The target was the exodeoxyribonuclease 7 small subunit from Bacillota.

Target sequence: MAVKKLKSKMSRLETIAELLEEDNQEIEASMKLFAEGMKLIKECSADLDTIEGKITIMIDGEESEFEGSVEV

Starting minibinder sequence: SGDRKRFLKIFETFIKALDKTAVEIQAERAALIEMIETGAGGESLEKLEAKLATAEAQIEQAKKLRKEMDAERAKLLN

The predicted pose of the binder on its target:
């Protein structure tokens, strides 16, 4: 479900943020963490849009949650 | 919601950390340029030039990430 994936992604983001705040972090390692973090930020932004109803795919007759975010 | 607030806090930490890291990359670049110009530090010119190329690529990556973060931040504040 989108909410479960969101919370897992947010937990990883918090871990990355803690690592980035460390004073003894190498530049190359930090840049890898920023790249991973940016990917997760985009994914979390899309998940929040879905949860808050900003992007809704309506399927008549379906009772299951639709997995689709149409954003990249 | 609580998830939105949590996400915004994380995001602001990332921006702050990226800006700090960008300053560090620029300082590394400046130090490498000085070493190349003066011959100080004892490393070969080939090694110093490779490190400088890496720092310059990291500057470009940081600029791109900062632009993307600004765009995502603007979306969140609406």
């Amino acid at each position: 479900m989108a909410v479960k994936k969101l919370k897992s992604k947010m937990s990883r983001l918090e871990t990355i943020a803690e690592l980035l705040e460390e004073d003894n972090q190498e530049i190359e390692a930090s840049m890898k963490l920023f790249a991973e973090g940016m990917k997760l930020i985009k994914e979390c932004s899309a998940d929040l849009d879905t949860i808050e109803g900003k992007i809704t795919i309506m399927i008549d007759g379906e009772e299951s949650e639709f997995e689709g975010s149409v954003e990249v | 919601s609580g998830d939105r607030k949590r996400f915004l806090k994380i995001f602001e930490t990332f921006i702050k950390a990226l800006d700090k890291t960008a300053v560090e990359i620029q300082a590394e670049r400046a130090a490498l340029i000085e070493m190349i110009e003066t011959g100080a530090g004892g490393e070969s010119l080939e090694k110093l030039e490779a490190k400088l190329a890496t720092a310059e690529a990291q500057i470009e990556q940081a600029k791109k990430l900062r632009k993307e973060m600004d765009a995502e931040r603007a979306k969140l504040l609406n």

All structures and binding effects described here were predicted by computation, not measured.

The first candidate combined the mutations I10L, in the binder's first helix, and Q58E, in its second. I10 lay against target L13 and E14, while Q58 only grazed target I27, E28 and M31. Relative to the starting design, the pair gave an equivalent predicted binder. L10 kept the same partners and E58 settled against target M31, suggesting that either aliphatic isomer could fill position 10. The starting sequence remained the working design.

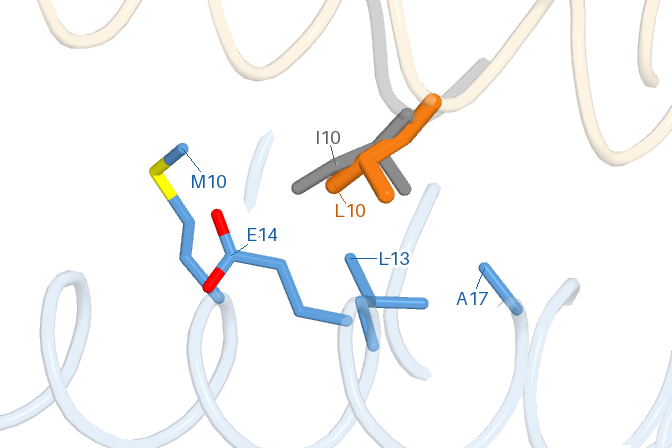
Binder mutation I10L, with the old side chain in gray, the new one in orange, and target M10, L13, E14 and A17 in blue. Only one of the repeated predictions is pictured each time, with dashes for its possible hydrogen bonds; only those that persist from model to model count as bonds in the text.

The next candidate carried T13F and E28L, both in the first helix. T13 touched target A17 and E21, and E28 had marginal contact with target I27. The predicted binding outlook was positive, and both mutations entered the working design. The new residues kept the same neighbors, and binder F14 gained contact with target F34. A larger surface at position 13 or the removal of a charge near target I27 may have helped, but their contributions could not be separated.

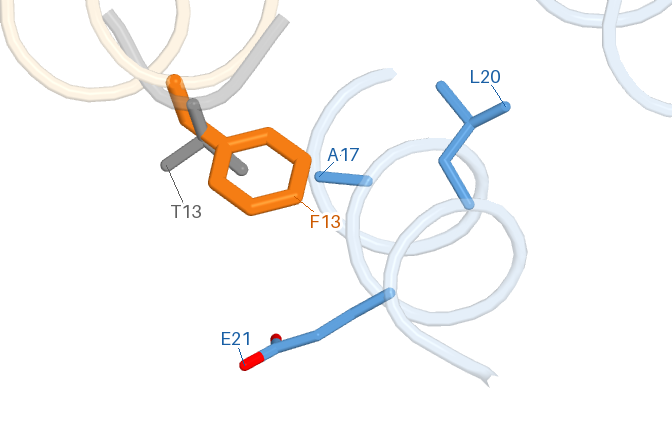
Binder mutation T13F beside target A17, L20 and E21.

F13R then replaced the ring lying over target A17 and E21. Checked in silico, it looked like an upgrade and was carried forward. R13 retained contact with A17 and formed a salt bridge with E21, although binder F7 lost touch with target L13. Arginine probably suited this site because its long stem could cover the alanine while its charged tip paired with the glutamate.

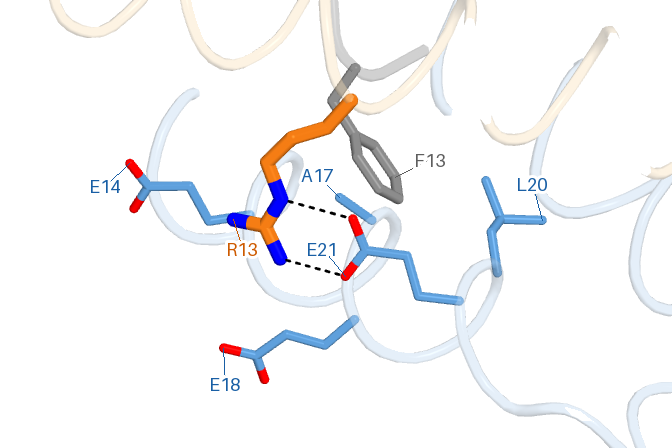
Binder mutation F13R with target E14, A17, E18, L20 and E21.

T21M lengthened a first-helix residue that rested on target F34. Against the working design, it was predicted to leave binding unchanged, and T21 stayed. The methionine reached target M31 as well as F34, and binder Q58 and M69 gained contacts with target I27 and F34, respectively. Losses elsewhere may have offset these gains: binder A17 left target F34, binder E68 lost its salt bridge to target K42, and binder E72 lost its hydrogen bond to target S45.

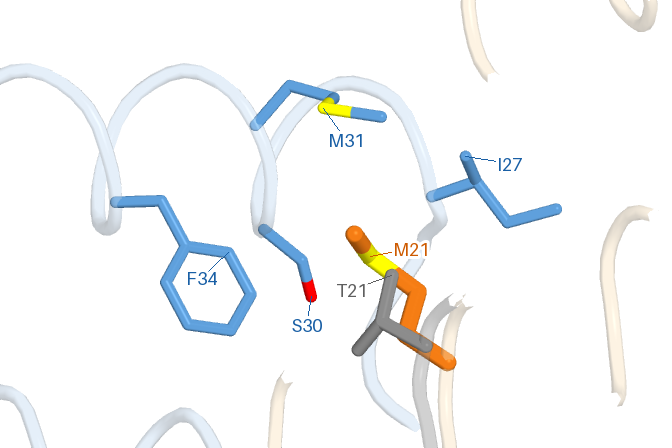
Binder mutation T21M near target I27, S30, M31 and F34.

D3M and I25L were made together in the first helix. D3 touched target L6 and M10 and formed a salt bridge with target K7, while I25 met target I27. The modelled binder ended up binding about as well as before, and neither mutation was kept. M3 lay along the same target residues without the charge pairing, and L25 still met I27. Nonpolar contact may have compensated for the salt bridge.

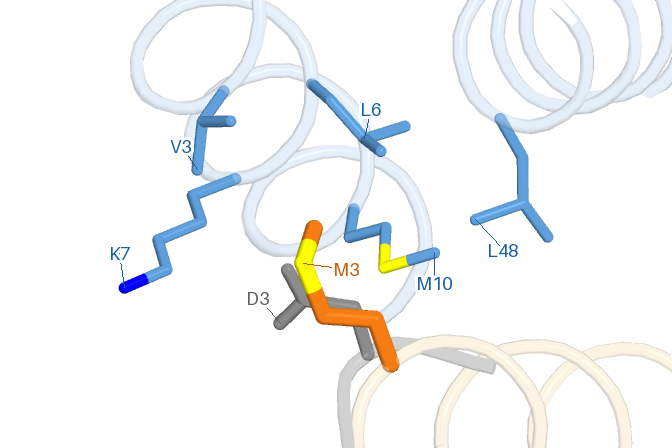
Binder mutation D3M with target V3, L6, K7, M10 and L48.

In the second helix, E72Y replaced a glutamate that contacted target M38, I41 and K42 and hydrogen-bonded to target S45. Relative to the working design, the candidate was computed to be an equivalent binder and was set aside. Y72 touched all of these residues but lost the hydrogen bond, while binder K75 gained a salt bridge to target D49. The site appeared to accept a ring without benefiting from it.

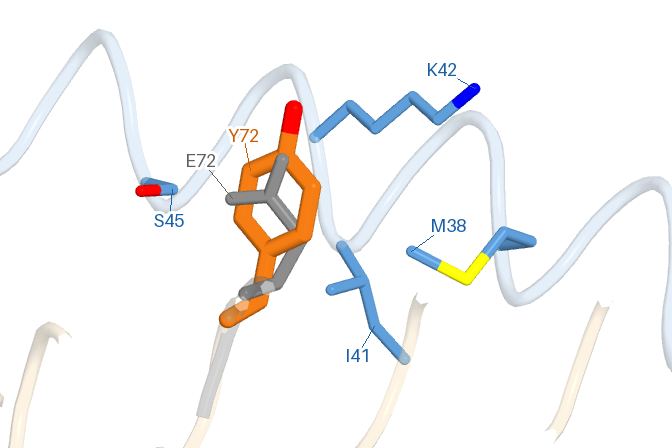
Binder mutation E72Y beside target M38, I41, K42 and S45.

R6K altered a first-helix arginine that touched target M10, hydrogen-bonded to target S11 and paired with target E14. The predicted outlook was neutral, so R6 was retained. Lysine kept only the M10 contact, binder D3 lost its links to target K7 and M10, and binder F7 regained target L13. The contacts did not readily explain why these losses cost so little.

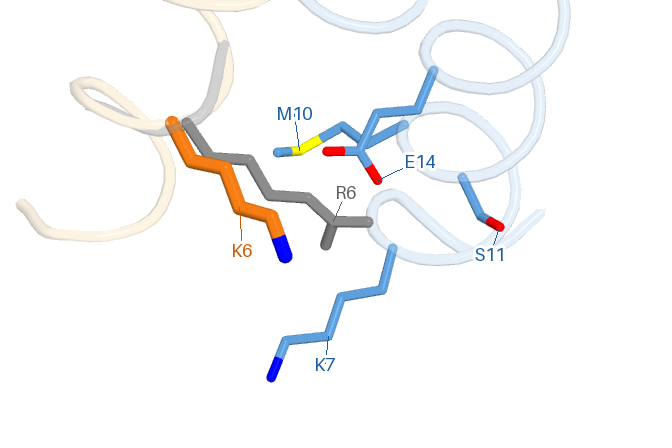
Binder mutation R6K near target K7, M10, S11 and E14.

L65F enlarged a second-helix residue seated against target F34 and M38. In silico, the change made no clear difference and was not adopted. The ring additionally reached target M31 and A35. Binder R6 and M69 gained close contact with target E14 and F34, respectively, while binder E72 lost target M38. Wider coverage of this hydrophobic patch apparently added little to what leucine provided.

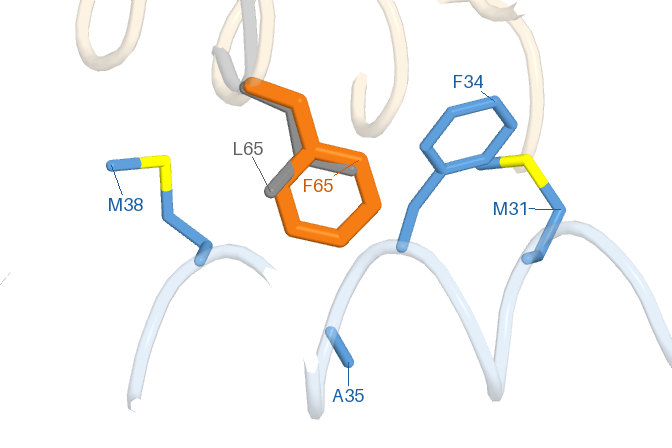
Binder mutation L65F with target M31, F34, A35 and M38.

T21I returned to the binder threonine beside target F34. It was predicted to leave binding at the level of the working design, which kept T21. Isoleucine contacted both I27 and F34 of the target, while binder R6 came near the like-charged target K7. As with methionine, extra nonpolar surface here seemed to bring no net benefit.

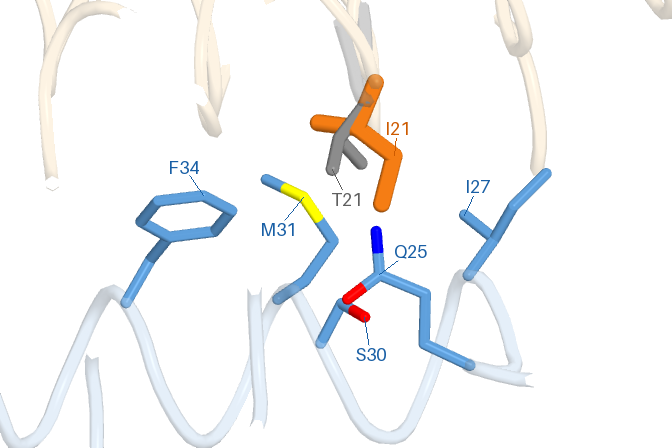
Binder mutation T21I near target Q25, I27, S30, M31 and F34.

F7Y added a hydroxyl to a first-helix ring nestled against target I41, C44 and S45. The modelled binder ended up binding worse, and F7 was kept. Y7 contacted target I41, C44 and L48 and hydrogen-bonded to the I41 backbone, but no longer met S45, and binder E72 lost target K42. The new bond probably did not repay the cost of fitting a polar group into a largely nonpolar site.

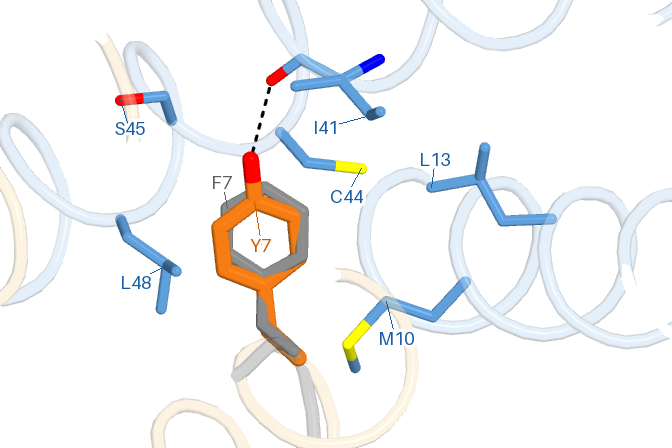
Binder mutation F7Y among target M10, L13, I41, C44, S45 and L48.

One helical turn along, F11V shrank a residue that leaned on target I41. Relative to the working design, it made a better predicted binder and was carried forward. V11 only brushed I41. Binder K75 gained a hydrogen bond to target S45 and a salt bridge to target D49, while binder E72 lost target M38 and K42. Removing the bulky ring may have let the helices sit more comfortably together, though the contacts alone did not establish this.

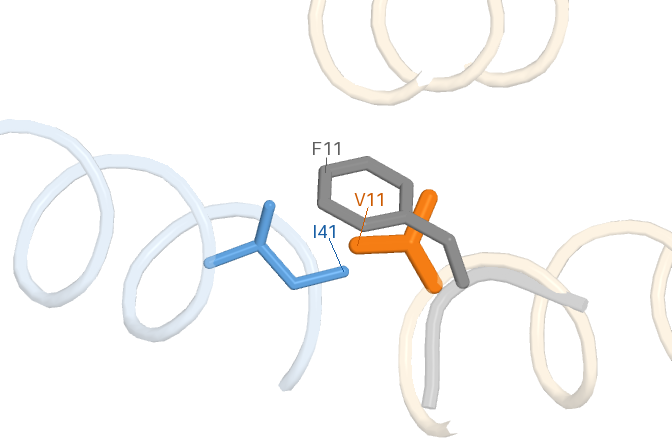
Binder mutation F11V beside target I41.

K75L replaced the second-helix lysine now bonded to target S45 and D49. The computed outlook was neutral, and K75 stayed. Leucine made no persistent contact with the target. The lysine's polar bonds therefore seemed dispensable, making them an unlikely explanation for the predicted gain from F11V.

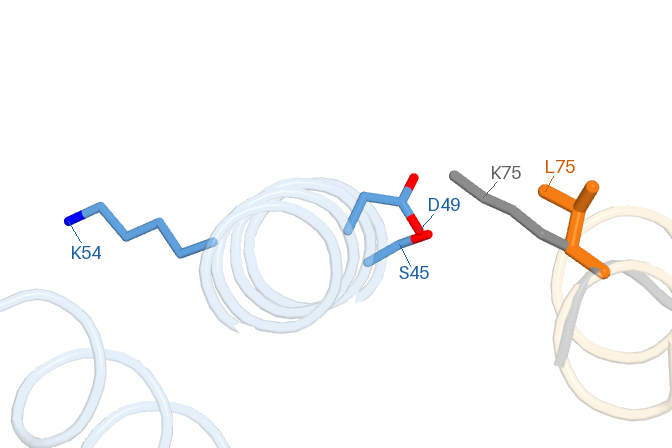
Binder mutation K75L with target S45, D49 and K54.

E72S shortened the binder glutamate, which at this stage touched target I41 and hydrogen-bonded to target S45. Checked in silico, it looked like an even trade and was not kept. S72 only skimmed target M38 and I41, and binder K75 also lost its bond to S45. Together with E72Y, this suggested that position 72 required neither a particular size nor a charge.

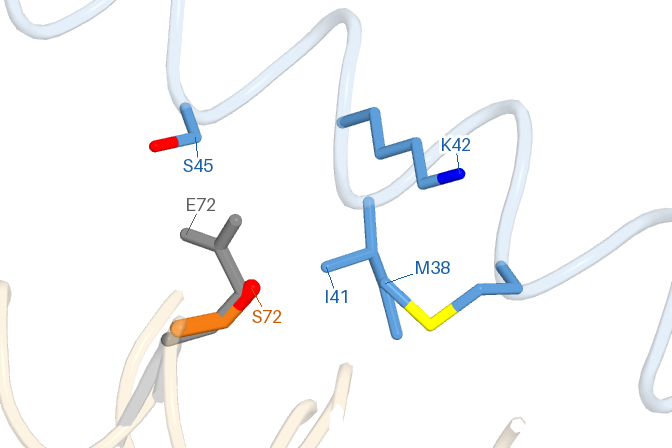
Binder mutation E72S near target M38, I41, K42 and S45.

R13W exchanged the arginine that covered target A17 and paired with target E21. Against the working design, it was predicted to leave binding much the same, so R13 remained. Tryptophan spread over target E14, A17, E18 and E21 and hydrogen-bonded to E21. Arginine and tryptophan can both donate a hydrogen bond, whereas phenylalanine cannot, so a polar link to E21 may have mattered more than charge itself.

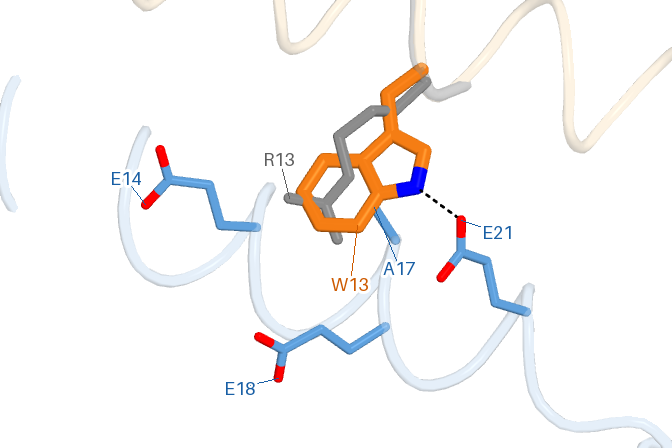
Binder mutation R13W with target E14, A17, E18 and E21.

D3P and L28Y changed residues far apart on the first helix. D3 contacted target L6 and M10 and paired with target K7, while L28 now rested against target I27. The modelled binder ended up binding about as well as before, and neither mutation was adopted. P3 had only glancing contact with target M10 and L48, and Y28 stayed on I27. Proline is often tolerated near the start of a helix, and the salt bridge to K7 again seemed nonessential.

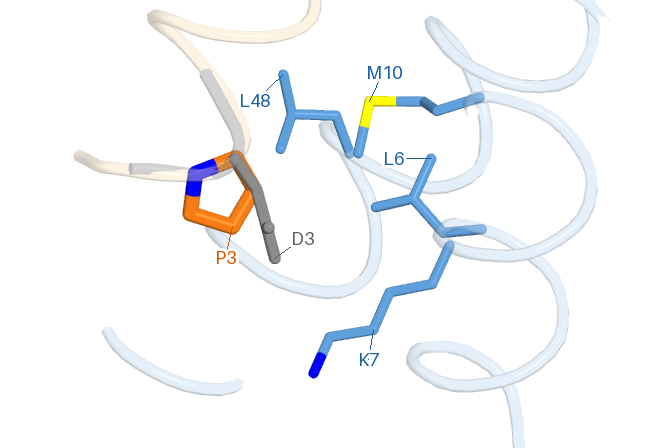
Binder mutation D3P near target L6, K7, M10 and L48.

L65H put a polar ring in place of the leucine, which by then contacted only target M38. Relative to the working design, it gave an equivalent predicted binder, and L65 was retained. H65 still touched M38, and binder E68 gained close contact with target K42. With phenylalanine also tolerated, position 65 appeared permissive.

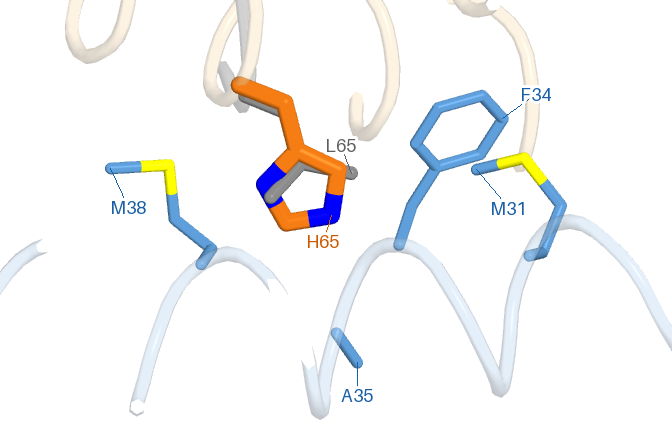
Binder mutation L65H beside target M31, F34, A35 and M38.

The best design overall carried F11V, T13R and E28L relative to the start. It was predicted to bind far better than the starting design, and its interface was modelled with confidence.

Final sequence: SGDRKRFLKIVERFIKALDKTAVEIQALRAALIEMIETGAGGESLEKLEAKLATAEAQIEQAKKLRKEMDAERAKLLN

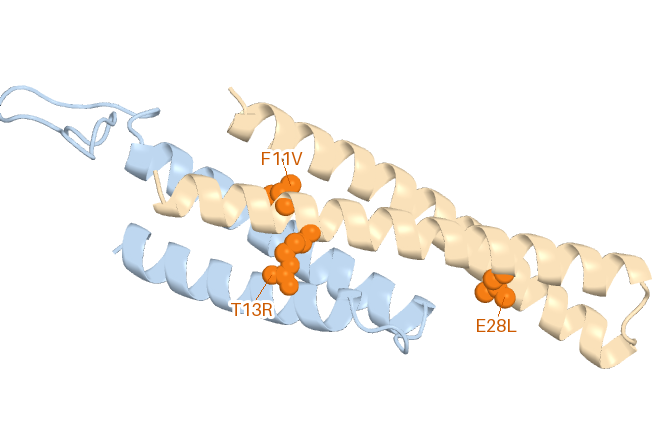
The final complex, with the target in pale blue, the binder in pale orange, and side chains that differ from the start as orange spheres.

Overall, the predictions favored a binder whose first helix presented a hydrophobic face to the target. Binder F7 sat against target I41, C44, S45 and L48, and binder I10 against target M10, L13 and E14. Binder F14, which was never varied, spanned the surface from target L13 and L20 across to F34 and I41. Binder A17, L18 and T21 gathered around target F34, and the second helix covered target M38 with L65, E68 and M69.

The clearest predicted preferences were for phenylalanine over tyrosine at binder position 7, valine over phenylalanine at 11, and a large hydrogen-bond donor facing target E21 at 13, either arginine or tryptophan. Leucine or tyrosine appeared acceptable at 28, although neither was tested alone. The predictions argued against a hydroxyl on the ring at 7 and aromatic bulk at 11. They gave no reward for larger side chains at 21, 65 or 72, and depended little on the individual polar bonds made by binder positions 3, 6, 72 and 75.